A phenylalanine sits two places past a tryptophan, on a strand near the end of our target: the GGDEF domain of the Escherichia coli oxygen sensor DosP.

The target sequence: VSPVVYLIGVDHIQDVIDSLGYAWADQALLEVVNRFREKLKPDQYLCRIEGTQFVLVSLENDVSNITQIADELRNVVSKPIMIDDKPFPLTLSIGISYDLGKNRDYLLSTAHNAMDYIRKNGGNGWQFFSP

The starting design, a 78-residue minibinder: MIKEIIEKFEKDIERFNPGRSDKLIKAIENAKSPREALNILANAMLSAYGRARRGKLNPEEVKKRFEEVQKIVEEIEQ

Folding the sequences together gives this model.
């Protein structure tokens, strides 16, 4: 079964670090991780990469379920993150790639391409890699 | 093999990807293997499915053709 890769970036996280400091940004990222883990299904694998990005790998490859998973991932932050009782709104940009050959480097590279496209176009969305 | 893939899905590529079909067909033609060609095709169809949910295309029709690509890959992996 060919996996689907979701590369998840937190929009504007460097701006948050620059304005509020790393400690506040890290608290926000930790809460995002906790929310992902609460909804993580048995056939899904989550890891954090490069400090501010997350990779979800799913064995579910029915196309309607792929888009449903992408929507669910983006909606993890639909409720603002609360730090010290103040709302800390975030959005996510998600790149999605499907690799029939199970090549990890290809999956990550193409998912990065799709995520970058969303980031450059305002963020807060998901996109399949477009060849 | 790659020619057969293109012949089987050319109409779908053209219909599901208006304005981009020539680029996609060229990318599939230039693939280094049938598996790479199928991967390009699968990702193009996933992208079209996302757009179809928001547009004029029937997303179930796109899904059906994507599922056929998945089946071909499964048959090769045997």
């Amino acid at each position: 079964v060919s996996p689907v890769v979701y590369l998840i970036g937190v929009d504007h996280i460097q701006d948050v670090i620059d304005s509020l400091g790393y400690a506040w940004a890290d608290q926000a990222l930790l809460e995002v991780v906790n929310r992902f883990r609460e909804k993580l299904k048995p056939d899904q694998y989550l890891c954090r990469i490069e400090g501010t990005q997350f990779v979800l790998v799913s064995l579910e490859n029915d196309v309607s379920n792929i888009t449903q998973i992408a929507d669910e991932l983006r909606n993890v932050v639909s409720k603002p993150i609360m730090i010290d009782d103040k709302p800390f709104p975030l959005t996510l940009s998600i790149g999605i790639s499907y690799d029939l050959g199970k090549n990890r480097d290809y999956l990550l590279s193409t998912a990065h391409n799709a995520m970058d496209y969303i980031r450059k176009n305002g963020g807060n969305g998901w996109q399949f890699f477009s060849p | 093999m790659i020619k057969e893939i293109i012949e089987k899905f050319e109409k779908d590529i053209e219909r599901f990807n208006p304005g981009r079909s020539d680029k996609l067909i060229k990318a599939i033609e230039n693939a280094k293997s049938p598996r790479e060609a199928l991967n390009i095709l699968a990702n193009a169809m996933l992208s079209a499915y996302g757009r179809a949910r928001r547009g004029k295309l029937n997303p179930e029709e796109v899904k059906k053709r994507f599922e056929e690509v998945q089946k071909i890959v499964e048959e090769i992996e045997q």

Each step mutates the working design, meaning the best binder so far. Every structure and binding effect here comes from computation, with nothing measured at the bench.

## Step 1: A loop and two helices

The starting design has no reliable docked position, so its contacts are unknown. Do R20T in a loop, N43A in helix 3 and Q70F in helix 4 give the target a stronger partner?

Prediction: No, an equally poor one. The variant also fails to dock convincingly.

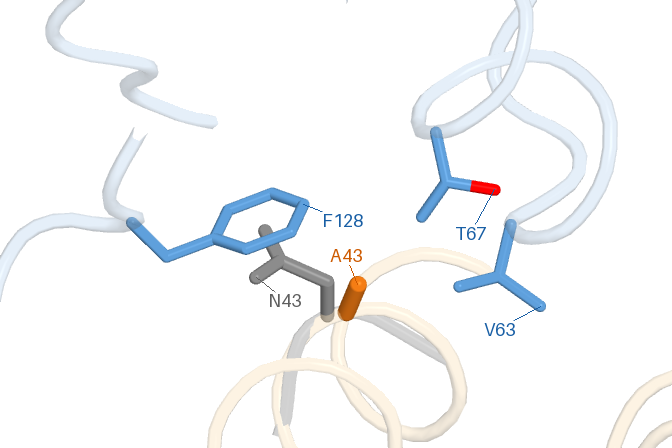
N43A near target V63, T67 and F128, with the old binder overlaid on the new pose (old side chain gray, new orange, target residues blue). The close-ups each come from a single predicted structure, whose polar contacts are dashed; the text goes by what most predictions agree on, which may be fewer bonds.

## Step 2: Conservative swaps

L46I and R54K alter helix 3, and N58T a loop. Is this variant worth synthesizing for tighter binding?

Prediction: Probably not; binding looks just as poor. No dependable pose emerges.

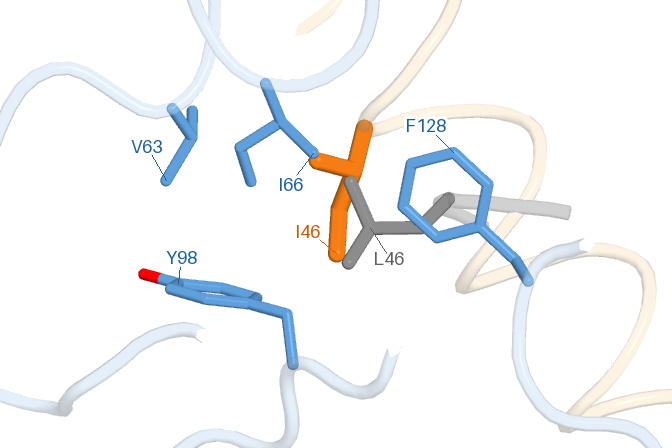
L46I beside target V63, I66, Y98 and F128.

## Step 3: Two arginines and a glutamine

R35Q and R54I remove positive charges from helix 3, while Q70W adds a large ring. How would they change the interaction?

Prediction: They likely wouldn't. Docking remains unresolved.

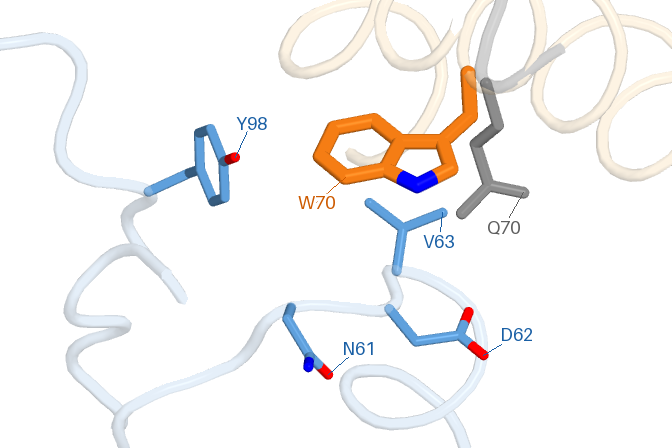
Q70W near target N61, D62, V63 and Y98, with the old binder overlaid on the new pose.

## Step 4: A pair of asparagines

Do R35N and S47N, both in helix 3, represent an improvement in binding?

Prediction: No; it is neither better nor worse. There is still no trustworthy interface, and the starting design stays.

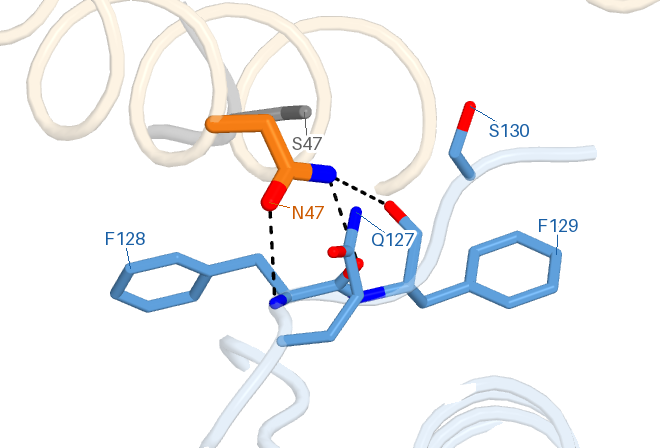
S47N beside target Q127, F128, F129 and S130.

## Step 5: Across three helices

Could K23Q in helix 2, P34V in helix 3 and E77D in helix 4 boost affinity?

Prediction: Yes, slightly, and all three enter the working design. The pose remains uncertain, so contacts cannot explain the gain or credit any one mutation.

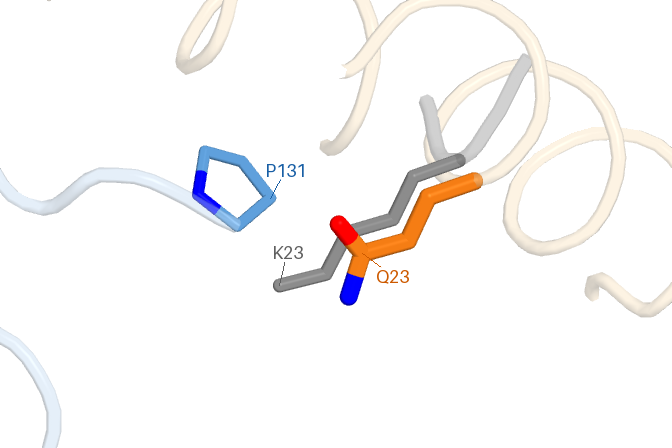
K23Q near target P131.

## Step 6: Trimming helix 3

Do N39T and L46G give the target a stronger partner than the new working design?

Prediction: No, a roughly equivalent one, still without a settled pose. Neither is kept.

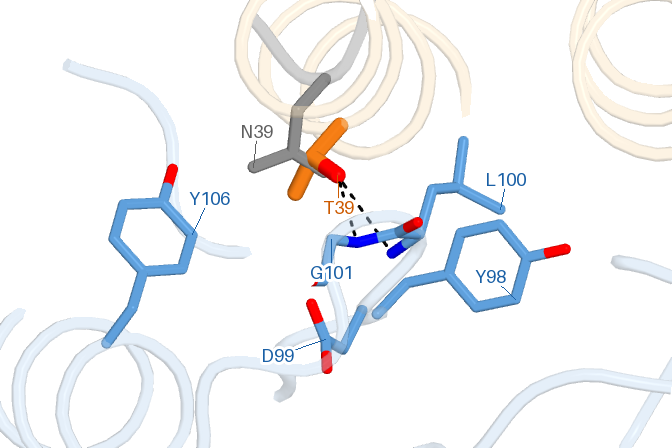
N39T near target Y98, D99, L100, G101 and Y106.

## Step 7: Hydrophobic side chains

R35L, L46Y and G50L change helix 3, and Q70V changes helix 4. Is this combination worth making?

Prediction: No, it probably binds worse, and it is dropped. There are no reliable contacts to show why.

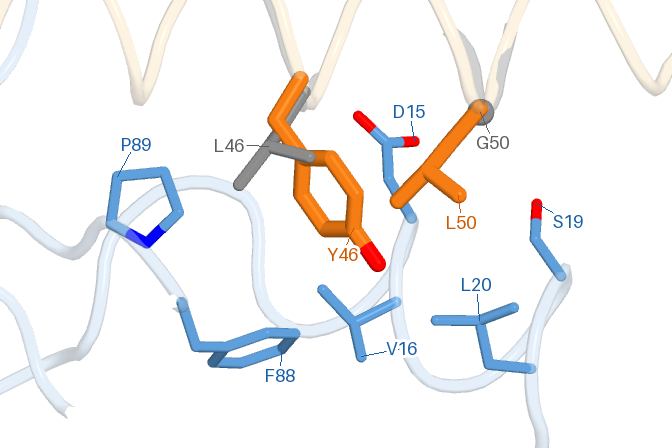
L46Y and G50L near target D15, V16, S19, L20, F88 and P89, with the old binder overlaid on the new pose.

## Step 8: A ring in helix 4

How would Q70F alone, trading a polar amide for an aromatic ring, change the interaction?

Prediction: It would weaken it, so glutamine stays. The ring may be too bulky here, though without a credible pose that is a guess.

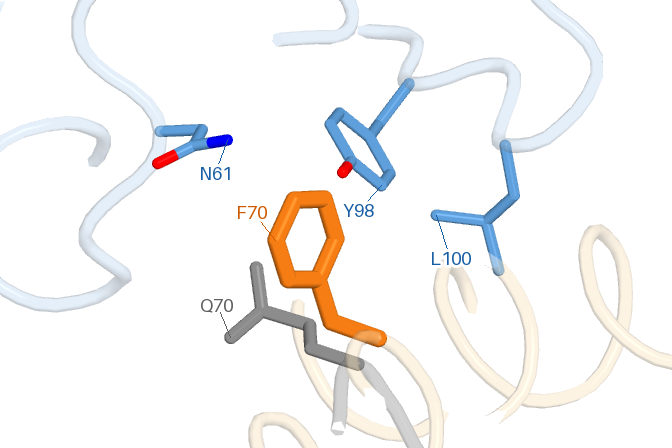
Q70F beside target N61, Y98 and L100.

## Step 9: Serine to asparagine

Binder S47, in helix 3, has no contacts we can trust. Is S47N by itself an improvement?

Prediction: Yes, a large one, and it is carried forward. The binder now docks in a defined way, with its N47 resting against target F128 and hydrogen bonding to that residue's backbone.

Asparagine reaches farther than serine, and its amide plausibly suits an exposed strand backbone. Yet the same mutation brings no gain in step 4, so it may need the step 5 changes, or R35N may mask it there.

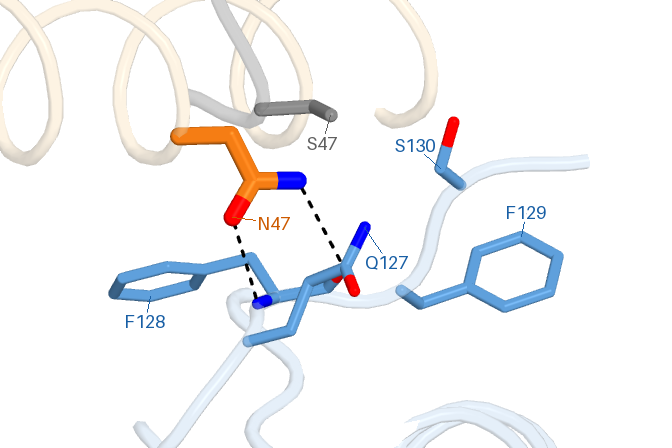
S47N with target Q127, F128, F129 and S130.

## Step 10: Along the helix 3 face

Binder R35 hydrogen bonds to the backbone of target L100 and touches G101. Binder N39 bonds to target D99 and the L100 backbone, and contacts Y106. Binder L46 nestles against target V63, I66, Y98 and F128. Could R35N, N39T and L46G boost affinity?

Prediction: No, they likely reduce it, and the set is dropped. Binder N35 loses the backbone bond, T39 keeps its bonds but leaves target Y106, and G46 only grazes the surface. Binder A42 and N43 also lose their packing against target Y98. These losses together may outweigh gains elsewhere, including a salt bridge from binder D77 to target K102.

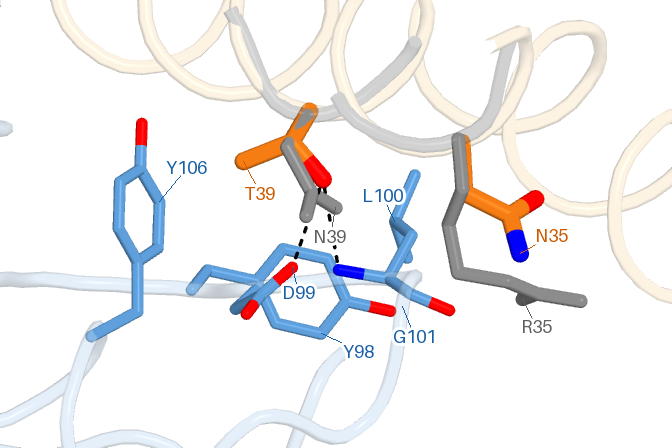
N39T and R35N near target Y98, D99, L100, G101 and Y106.

## Step 11: Threonine and alanine

Binder N39 holds the target loop at D99 and L100, while binder G50 hardly reaches target W126. Do N39T and G50A make a stronger partner?

Prediction: No, an equivalent one, so neither stays. Binder A50 now meets target W126, and T39 adds a bond to the target's G101 backbone. However, binder L46 loses target I66, and binder Q70 loses its bond to target N61. The changes may simply cancel.

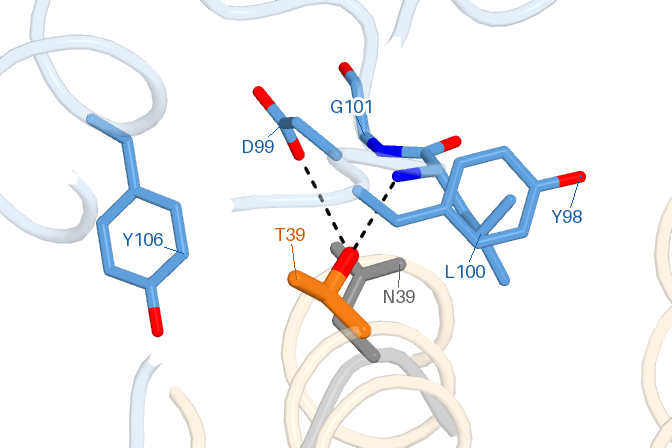
N39T beside target Y98, D99, L100, G101 and Y106.

## Step 12: Leucine to phenylalanine

Binder L46 lies against the hydrophobic patch of target V63, I66, Y98 and F128. Is L46F worth synthesizing?

Prediction: No, it probably binds far worse, and it is discarded. The defined pose disappears. Phenylalanine is hydrophobic too, so the likely problem is fitting a larger, rigid ring into this space.

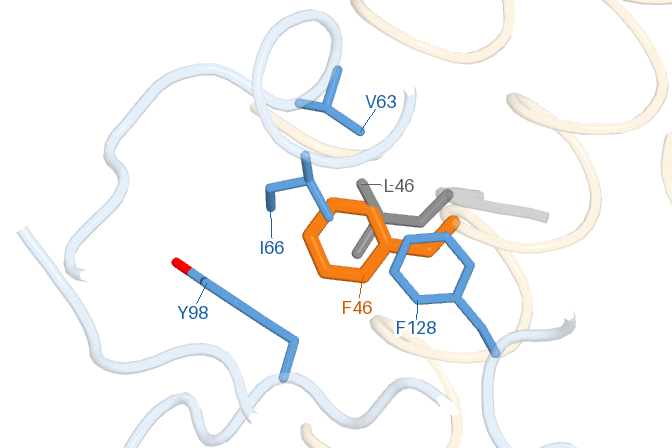
L46F among target V63, I66, Y98 and F128.

## Step 13: A charge swap and three trims

Binder E10, in helix 1, has no lasting target contact. Binder R35 meets target L100 and G101, binder L46 occupies the hydrophobic patch, and binder V73, in helix 4, touches target L100. How would E10K, R35N, L46G and V73A change the interaction?

Prediction: They would strengthen it, and all four are kept. Binder K10 finds no steady partner, G46 only skims the target, and A73 still touches target L100. Binder N35 and N39 both bond to the target's G101 backbone, while binder A42 and N43 gain packing against target L100 and F128, respectively.

Smaller side chains may let the helices settle differently. R35N and L46G also appear in the losing set of step 10, so their effect seems to depend on their company.

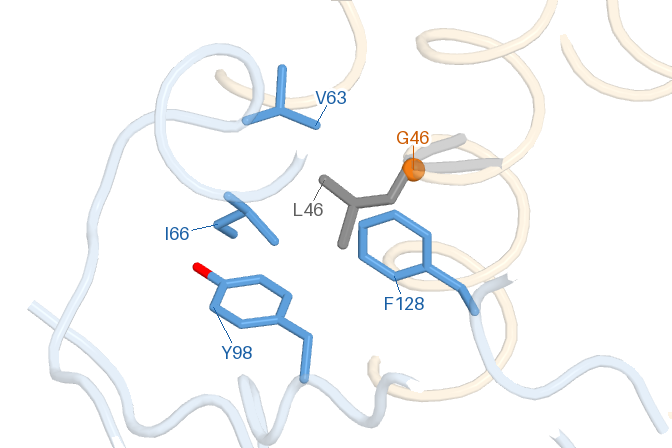
L46G beside target V63, I66, Y98 and F128.

## Step 14: Replacing two amides

Binder N30, in helix 2, makes no consistent contact. Binder Q70 hydrogen bonds to target Y98 and the N61 backbone, and leans on L100. Do N30E and Q70V improve binding?

Prediction: Yes, slightly, and both are carried forward. Binder E30 has no steady partner and V70 only brushes the glutamine's former neighbors, but binder F66 gains contact with target D62. A small shift of helix 4 might offset the lost bonds, though the contacts don't clearly explain the gain.

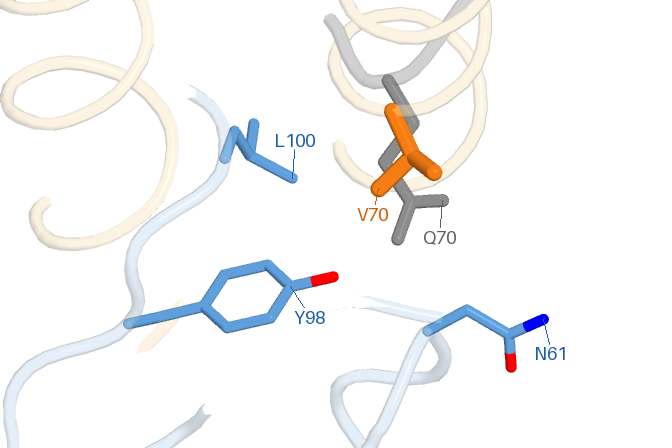
Q70V near target N61, Y98 and L100.

## Step 15: Threonine at 35

Binder N35 touches target G101 and bonds to its backbone. Could N35T boost affinity?

Prediction: No, binding likely stays level, and asparagine remains. Binder T35 makes only glancing contact, and both it and binder N39 lose their bonds to target G101. Those bonds apparently contribute little here.

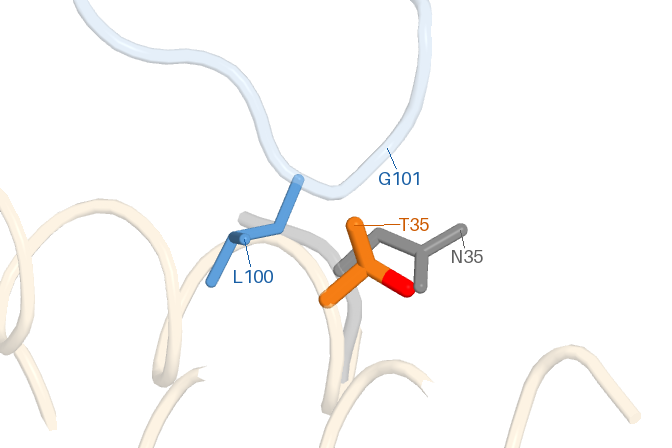
N35T beside target L100 and G101.

## Step 16: Threonine at 39

Binder N39 bonds to target D99 and the backbone of L100 and G101, and touches Y106. Does N39T alone give the target a stronger partner?

Prediction: Yes, a slightly stronger one, and it is kept. Binder T39 retains the backbone bonds but gives up target D99 and Y106. Binder N35 gains a bond to the target's L100 backbone, and binder K63 meets target S64.

Threonine's compact shape may seat the helix better against this loop. The benefit seems to depend on context, since N39T also appears in neutral and losing combinations.

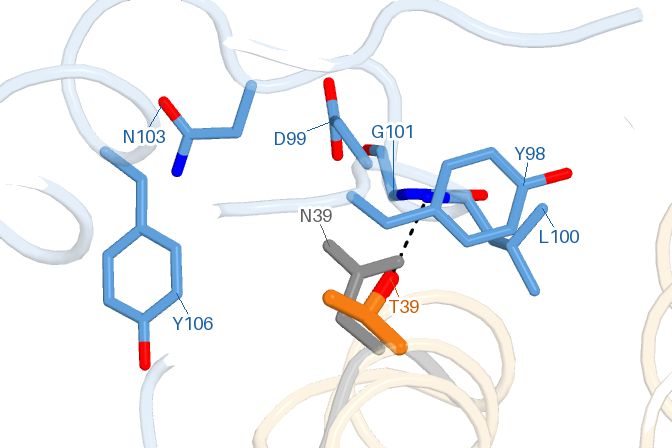
N39T near target Y98, D99, L100, G101, N103 and Y106.

## What the target wants

The best design overall comes from step 16. It carries E10K, K23Q, N30E, P34V, R35N, N39T, L46G, S47N, Q70V, V73A and E77D, and is predicted to bind far better than the start, with a confidently modelled interface.

Its sequence: MIKEIIEKFKKDIERFNPGRSDQLIKAIEEAKSVNEALTILANAMGNAYGRARRGKLNPEEVKKRFEEVVKIAEEIDQ

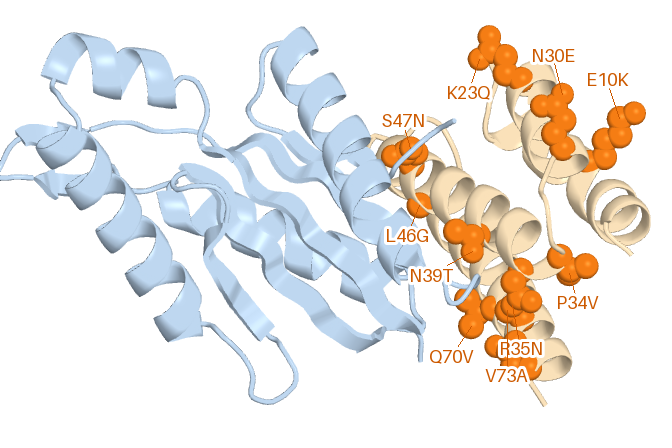
The whole final complex, target pale blue and binder pale orange, with side chains that differ from the start as orange spheres.

The predictions favor a helix 3 whose short polar side chains hydrogen bond to the target's backbone. The clearest case is asparagine at binder position 47, against target F128. Binder N43 does the same at target Y98, while binder T39 and N35 engage the target's L100 and G101. Threonine serves about equally well at 35.

Around these bonds, the modelled interface uses aromatic packing, with binder Y49 and F66 on target V63, and binder L24, A27 and I40 gather around target P131. Salt bridges link binder R53, K63 and D77 to target D71, D62 and K102, respectively. None of these contacts is tested in isolation.

Finally, the predictions favor a combination of small residues at binder positions 46, 70 and 73, although leucine also fits at 46. They disfavor phenylalanine at 70 and especially at 46, where a hydrophobic patch appears to leave little room for a ring.